# Editing a nanobody against TfoX

The target is the DNA transformation protein TfoX from Pseudomonadota.

Target sequence: MVSEYIEYLKEAFAEFGEIRARKMFGGYGLYHDDVMIGLVAEDTLYLKVDSETVSCFEERGLSQFMYPKGQKMVGMSYYQAPEEALEDPSEMCHWATLAYGAALRSRQ

Starting nanobody, numbered sequentially along the chain: EVQLVESGGGLVQPGRSLTLSCAASGFTIEDLYMGWYRQAPGKQRELVAAIFGGMTEYADSVKGRFTISRDNAKNSIYLQMNSLRPEDTALYYCAAIDLESGEAYWGQGTQVTVSS

Predicted starting complex, target first:
């Protein structure tokens, strides 16, 4: 069974394209064309970034996804999606395109 | 060549225990999301248990009965399955996901059948 938040995200991504969710650590991995472009934790969407795109997220003060490893917190290359992307499919299309580009580059 | 190889499945009576093993070759699992998924005939594949960093997660239906563990020296994960029930009958898959690259690896599965 897929969560209500995941169903909502499929609508928010409608202008970008189809997304699929894989159940993970109390949340989901989000994929487009079998490429992981985001993750969901505690009903919060995080999008893939790399060195070319991370400044777009940092300039808006968006938070990096962090997880505990031993006694320290480790950051991953995923940053919280801006609220306008969640509310406007054309905004999501822009941000998801950045995430997809970052994900494809990380596979090189 | 990268591989995940599951073993330890079999036919057991209800209430008994099994230990599943998943050995990885061609890559190191220490920093990866590792999970056990299962698929019963006619049903969708579901997450059973996962381990990532110092965190573990279990499906509600197995919580308290199943324990996932990782042995980095043997590059393997395990699933200790206690108090098995007929509804645990399924093909069990090992998965490894590198969340930074998005690459995922799946094993071929090991069958667990719980029946009188």
């Amino acid at each position: 069974m897929v969560s209500e938040y995941i169903e909502y995200l499929k609508e928010a991504f409608a202008e970008f394209g189809e997304i699929r969710a894989r159940k993970m650590f109390g949340g989901y991995g989000l994929y487009h064309d079998d490429v992981m472009i985001g993750l969901v934790a505690e009903d919060t969407l995080y999008l893939k970034v790399d060195s070319e795109t991370v400044s777009c997220f940092e300039e808006r003060g968006l938070s990096q996804f962090m997880y505990p490893k031993g006694q320290k917190m480790v950051g991953m290359s995923y940053y919280q999606a801006p609220e306008e992307a969640l509310e406007d499919p054309s905004e999501m299309c822009h941000w998801a395109t950045l995430a997809y580009g970052a994900a494809l580059r990380s596979r090189q | 060549e990268v591989q995940l190889v599951e073993s330890g499945g079999g036919l057991v009576q209800p209430g008994r225990s099994l230990t599943l093993s998943c050995a990885a070759s061609g890559f190191t699992i220490e920093d990866l999301y590792m999970g056990w998924y299962r698929q019963a005939p006619g049903k969708q594949r579901e997450l059973v248990a996962a381990i990532f960093g110092g965190m573990t997660e279990y499906a509600d239906s197995v919580k308290g009965r199943f324990t996932i563990s990782r042995d980095n020296a043997k590059n393997s994960i395990y699933l200790q399955m206690n108090s098995l029930r007929p509804e645990d009958t399924a093909l069990y898959y090992c998965a490894a996901i590198d969340l930074e690259s998005g690459e995922a690896y799946w094993g071929q599965g090991t069958q667990v059948t719980v029946s009188s």

Every structure and every verdict on binding here comes from prediction, not measurement.

## E57→F and G102→P

The binder's E57, in CDR2, forms a salt bridge with target K23 and hydrogen bonds to the backbone of F25 and G26. Its G102, in CDR3, only grazes target Y31, M36 and R107. How does binding shift, if at all, with E57→F and G102→P?

Predicted binding shifts upward, and both edits are kept. F57 lies against target F25 and G26, while P102 meets target M36 and A103. The binder's backbone at S101 and P102 now hydrogen bonds to target R107. Nonpolar contact and a stiffer loop may both help, but their effects cannot be separated.

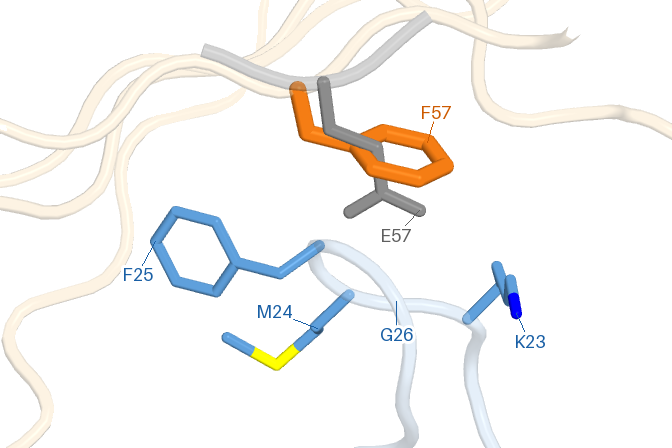
E57→F, with the old side chain gray, the new one orange, and target K23, M24, F25 and G26 blue. Here and below, any dashes link polar atoms that lie close in one sampled model; the description keeps to bonds found in a majority of the models.

## G54→S and E103→R

G54 in CDR2 shares a backbone hydrogen bond with target P68, and E103 in CDR3 brushes target R107. Would G54→S and E103→R be a step backward?

No, a predicted step forward, and both carry on. S54 keeps that bond and also reaches the backbone of target G70. R103 rests along target R107 and hydrogen bonds to its backbone. Together, these gains seem to outweigh the closeness of like charges.

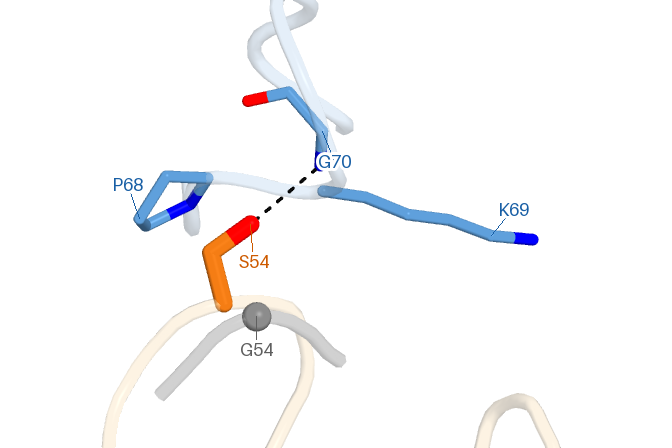
G54→S beside target P68, K69 and G70.

## A50→L and F52→V

In CDR2, A50 touches target F25, and F52 leans on target Y67 and M76. After A50→L and F52→V, does binding go down?

Yes, predicted binding falls sharply, so both are dropped. No reliable bound structure emerges. Leucine may crowd target F25, or valine may leave a gap where the ring sat.

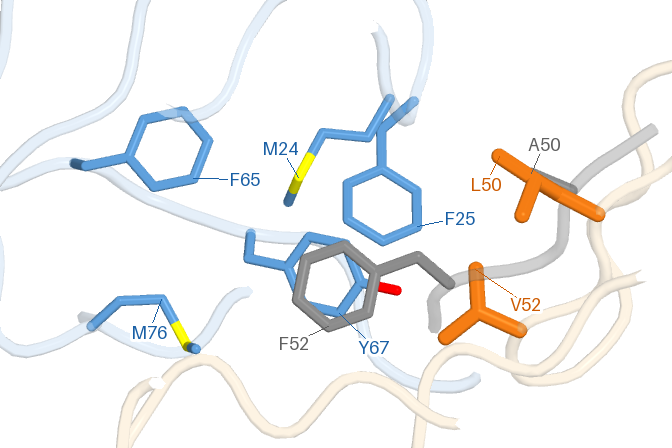
A50→L and F52→V near target F25, Y67 and M76.

## L99→I and P102→A

In CDR3, L99 nestles against target M36 and M76, and P102 against target M36 and A103. Do L99→I and P102→A make a better, worse or equivalent binder?

A far worse one, by prediction, and neither stays. I99 actually touches more of the target, and A102 keeps proline's contacts, but binder Y33 and S101 lose their hydrogen bonds to the target backbone. Isoleucine's branching or the loss of proline's rigidity may unsettle the fit.

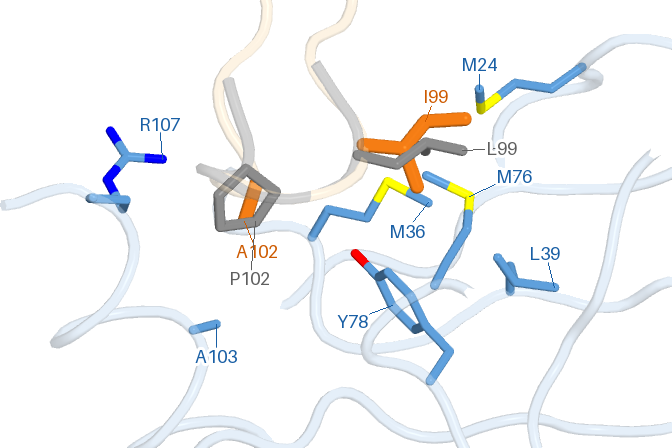
L99→I and P102→A among target M36, M76, Y78, A103 and R107.

## E100→P

E100 in CDR3 makes a salt bridge with target K48, contacts M76 and hydrogen bonds to S77. Which way, if any, does E100→P move binding?

Steeply downward in the prediction, so glutamate stays. P100 retains only the backbone hydrogen bond to target K48, and binder S101 loses its bond to target R107. The missing carboxylate is the likely cause, perhaps compounded by backbone strain.

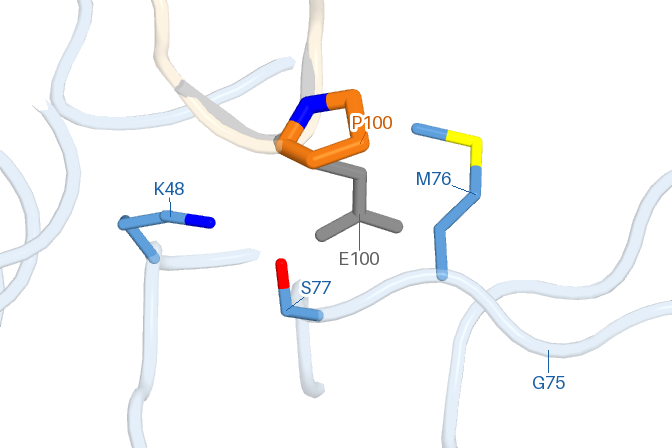
E100→P beside target K48, M76 and S77.

## E30→F and D31→V

In CDR1, E30 has no lasting contact with the target, while D31 forms a salt bridge with target K69. Would E30→F and D31→V set the binder back?

Yes, predicted binding worsens greatly, and the pair is discarded. The binder cannot be placed with confidence. Removing the partner of target K69 is one plausible cost, and exposing greasy side chains to water is another.

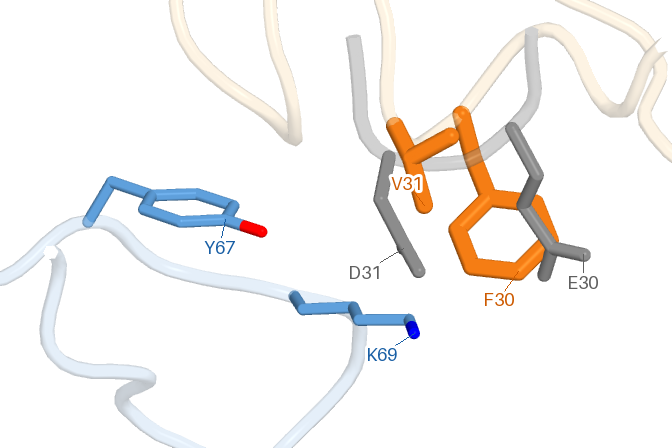
E30→F and D31→V near target Y67 and K69.

## T56→I

T56 sits in CDR2 without consistently touching the target. Does binding drop after T56→I?

No, it is predicted to rise instead, making this the best design so far. I56 only skims target F25, so the contacts do not really explain the gain.

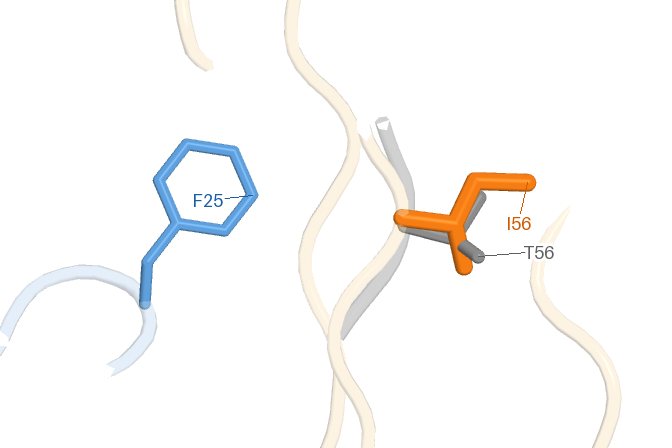
T56→I near target F25.

## D31→F and L99→A

The binder's D31 pairs with target K69, and its L99 now contacts target M36, M76 and Y78. Is a design with D31→F and L99→A better, worse or equivalent?

Far worse, as computed, and it is set aside. F31 finds no stable partner, and the short A99 no longer reaches target M76. The lost salt bridge, the thinner hydrophobic contact or both could be responsible.

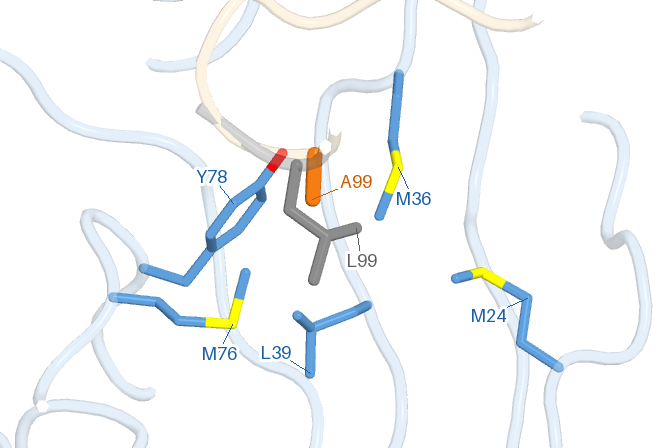
L99→A among target M24, M36, M76 and Y78.

## F57→E and P102→G

The binder's F57 rests on target F25, while its P102 touches target M36, K48 and A103 and bonds to R107. How does binding respond to F57→E and P102→G, which restore the starting residues?

Modelled binding shifts downward, so F57 and P102 remain. E57 hydrogen bonds to target G26 without regaining its salt bridge. G102 makes only faint contact, and the backbone bonds to target R107 disappear. This supports the earlier result, again only for the pair.

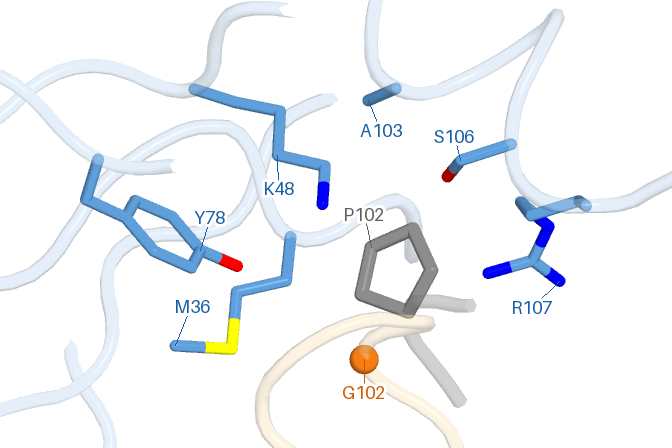
P102→G near target M36, K48, A103 and R107.

## F57→M and E100→M

The binder's F57 covers target F25, and its E100 engages target K48, M76 and S77. Would F57→M and E100→M be a step backward?

Yes, a large one in predicted binding, and neither is kept. M57 still touches target F25, and M100 still touches target M76, but the salt bridge to K48 and the bonds to S77 vanish. That points toward the lost glutamate, though the edit at 57 may contribute.

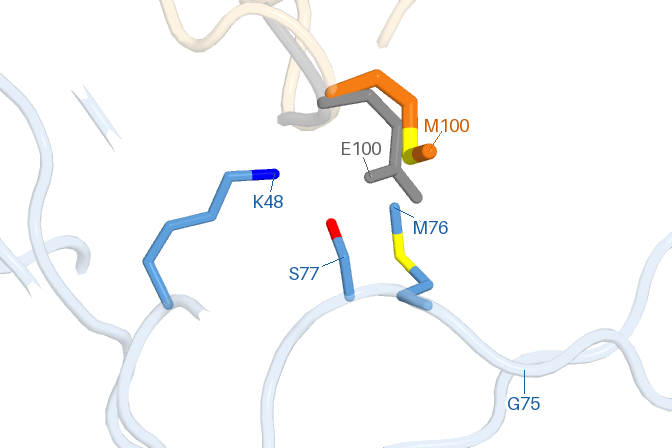
E100→M beside target K48, M76 and S77.

## S101→D

S101 in CDR3 hydrogen bonds to target R107, backbone to backbone. Does binding go down with S101→D?

Yes, it goes down in the prediction, and serine stays. D101 preserves the backbone bond but forms no salt bridge with the arginine. The contacts offer no clear explanation, though an unpaired charge next to binder E100 could be costly.

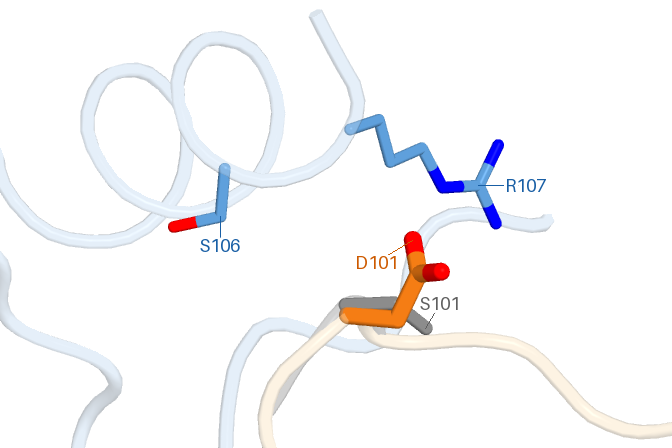
S101→D beside target S106 and R107.

## S54→G and E100→I

The binder's S54 bonds to the backbone of target P68 and G70, and its E100 holds target K48, M76 and S77. With S54→G and E100→I, is the binder better, worse or equivalent?

It is predicted to be far worse, and both edits are dropped. G54 loses the bond to target G70, and I100 keeps only its backbone bond to target K48. Neither edit is isolated, but every replacement of E100 fits a need for its carboxylate.

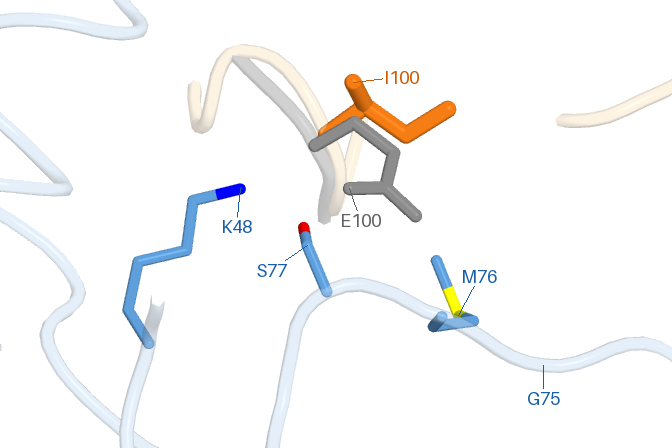
E100→I beside target K48, M76 and S77.

## A104→D

A104 in CDR3 has no regular partner on the target. Does A104→D shift binding, and in which direction?

Computed binding shifts upward, giving a new best design so far. D104 forms a salt bridge with target R22 and both touches and hydrogen bonds to target Y31. Unlike the aspartate at 101, this one finds partners for its charge, which probably explains the gain.

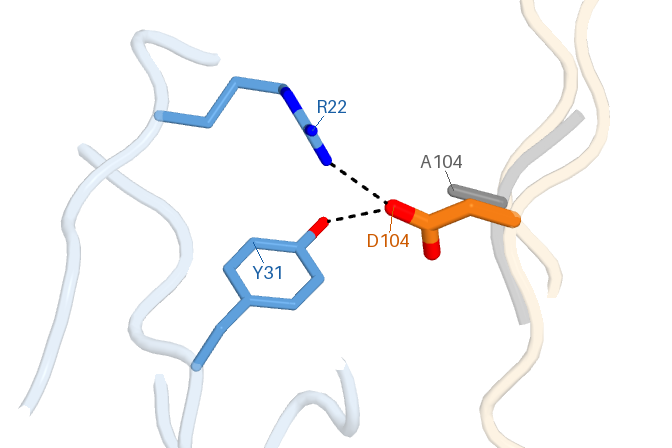
A104→D beside target R22 and Y31.

## F52→L

The binder's F52 now sits against target F25, Y67 and M76. Would F52→L lose ground?

No, the prediction is more like standing still, and F52 is retained. L52 keeps target F25 and Y67 but misses M76, while binder M55 picks up target Y67. A sizeable hydrophobic side chain seems sufficient here, even without a ring.

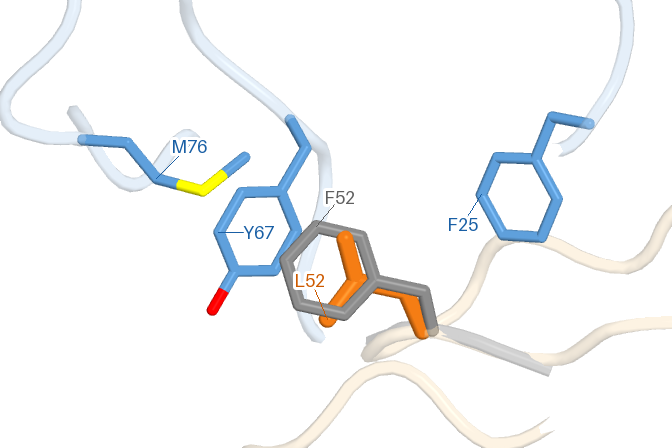
F52→L among target F25, Y67 and M76.

## I51→T

I51 in CDR2 makes only glancing contact with target F25. Does binding fall after I51→T?

No, it is expected to stay about level, and the best design so far is unchanged. T51 grazes the same residue, suggesting that this side chain contributes little to the interface.

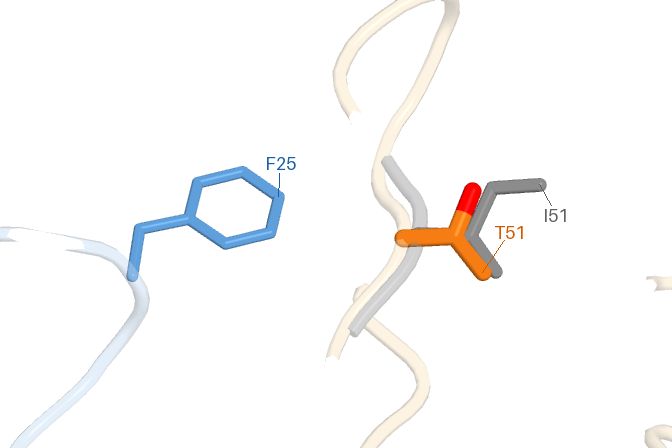
I51→T near target F25.

## Y33→L and L99→D

Y33 in CDR1 lies against target M24 and F25, and L99 in CDR3 against target M36 and M76. Do Y33→L and L99→D leave the binder better, worse or equivalent?

Far worse, by prediction, and neither is adopted. There is no trustworthy bound structure to inspect. Burying a charge among methionines is likely to be expensive, and losing the tyrosine ring may add to the cost.

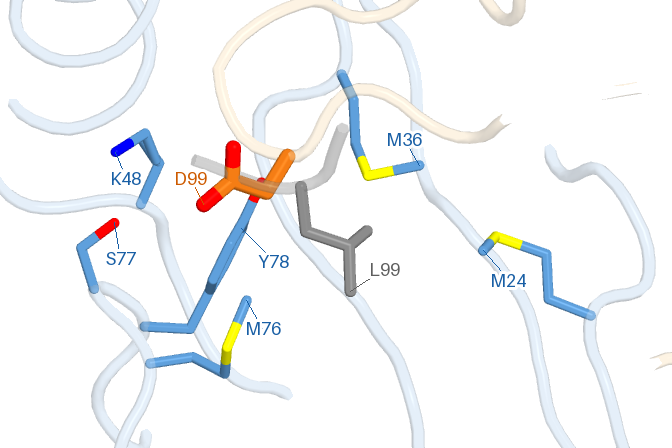
L99→D, laid onto the earlier design's pose, near target M24, M36, M76 and Y78.

## F52→N

The ring of binder F52 contacts target F25, Y67 and M76. How does binding move, if at all, with F52→N?

Predicted binding moves far downward, so F52 stays. N52 touches only target Y67, and binder S54 loses its hold on target P68. Since the similarly sized leucine is tolerated, asparagine's polarity is the likely problem.

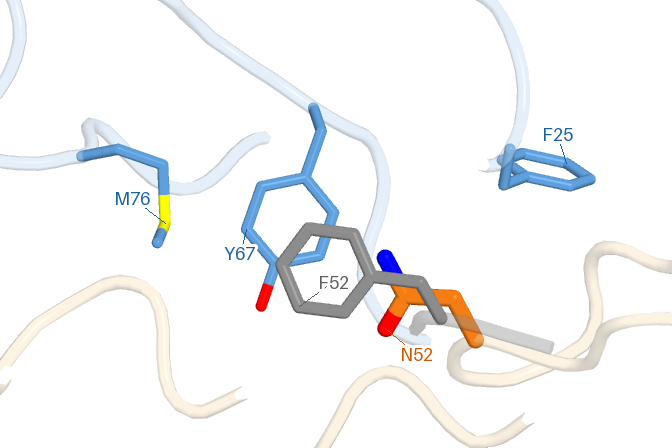
F52→N among target F25, Y67 and M76.

## L99→W and P102→Y

The binder's L99 meets target M36 and M76, and its P102 meets target M36, A103 and R107. Would L99→W and P102→Y be a step backward?

Yes, modelled binding worsens severely, and both are rejected. The complex is too uncertain to read contacts from. These bulky rings may simply not fit around target M36.

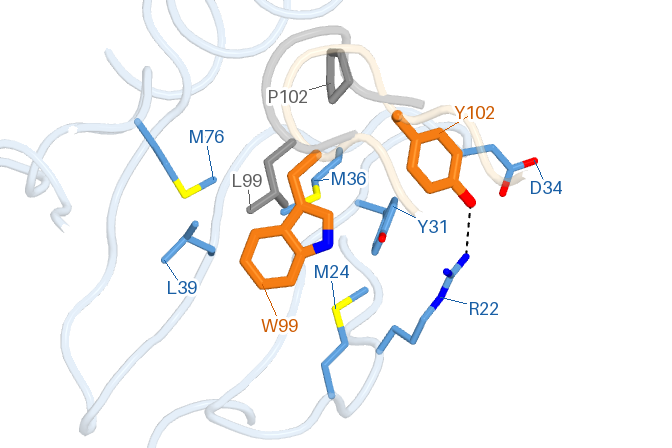
L99→W and P102→Y near target M24, Y31, M36 and M76.

## F52→W and D104→A

The binder's F52 rests on target F25, Y67 and M76, while its D104 bonds to target R22 and Y31. Does binding decline after F52→W and D104→A?

Yes, predicted binding declines, and neither edit is kept. W52 trades target M76 for F65, binder S54 loses target P68, and A104 merely brushes target Y31. Undoing the helpful aspartate probably accounts for some of the loss, leaving tryptophan's own effect unclear.

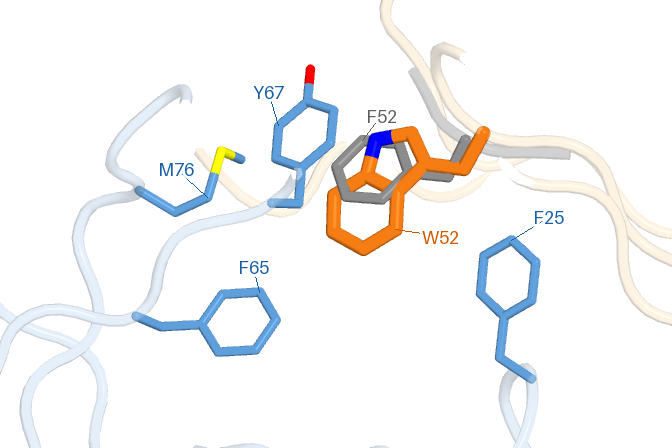
F52→W among target F25, F65, Y67 and M76.

## The design with G54→S, T56→I, E57→F, G102→P, E103→R and A104→D

The best design overall carries these six edits. It is predicted to bind far better than the starting nanobody, with a confidently modelled interface.

Final sequence: EVQLVESGGGLVQPGRSLTLSCAASGFTIEDLYMGWYRQAPGKQRELVAAIFGSMIFYADSVKGRFTISRDNAKNSIYLQMNSLRPEDTALYYCAAIDLESPRDYWGQGTQVTVSS

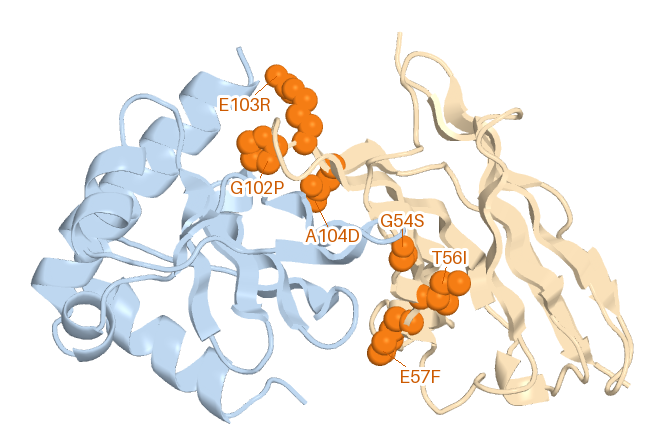
The whole final complex, with the target pale blue, the binder pale orange and the side chains that differ from the start as orange spheres.

## What TfoX wants from a binder

The predictions favor hydrophobic cover over target M24, F25 and Y67, supplied by binder Y33, L47, A50, F52, M55, F57 and I97. Position 52 accepts phenylalanine or leucine. Isoleucine is preferred to threonine at 56, for unclear reasons. In CDR3, the favored designs set L99 against target M36 and M76, with P102 nearby, although those two binder positions are only ever changed in paired edits.

Around this core, the predictions favor acidic residues with definite partners: E100 for target K48 and S77, D104 for target R22 and Y31, and probably D31 for target K69. Hydrogen bonds from S54 to target P68 and G70, and from binder residues 101 to 103 to target R107, also accompany the better designs.

The predictions argue against asparagine at 52, aspartate at 101 and nonpolar replacements for E100. With less certainty, they also discourage removing the charge at 31 or putting very small, charged or bulky aromatic side chains at 99.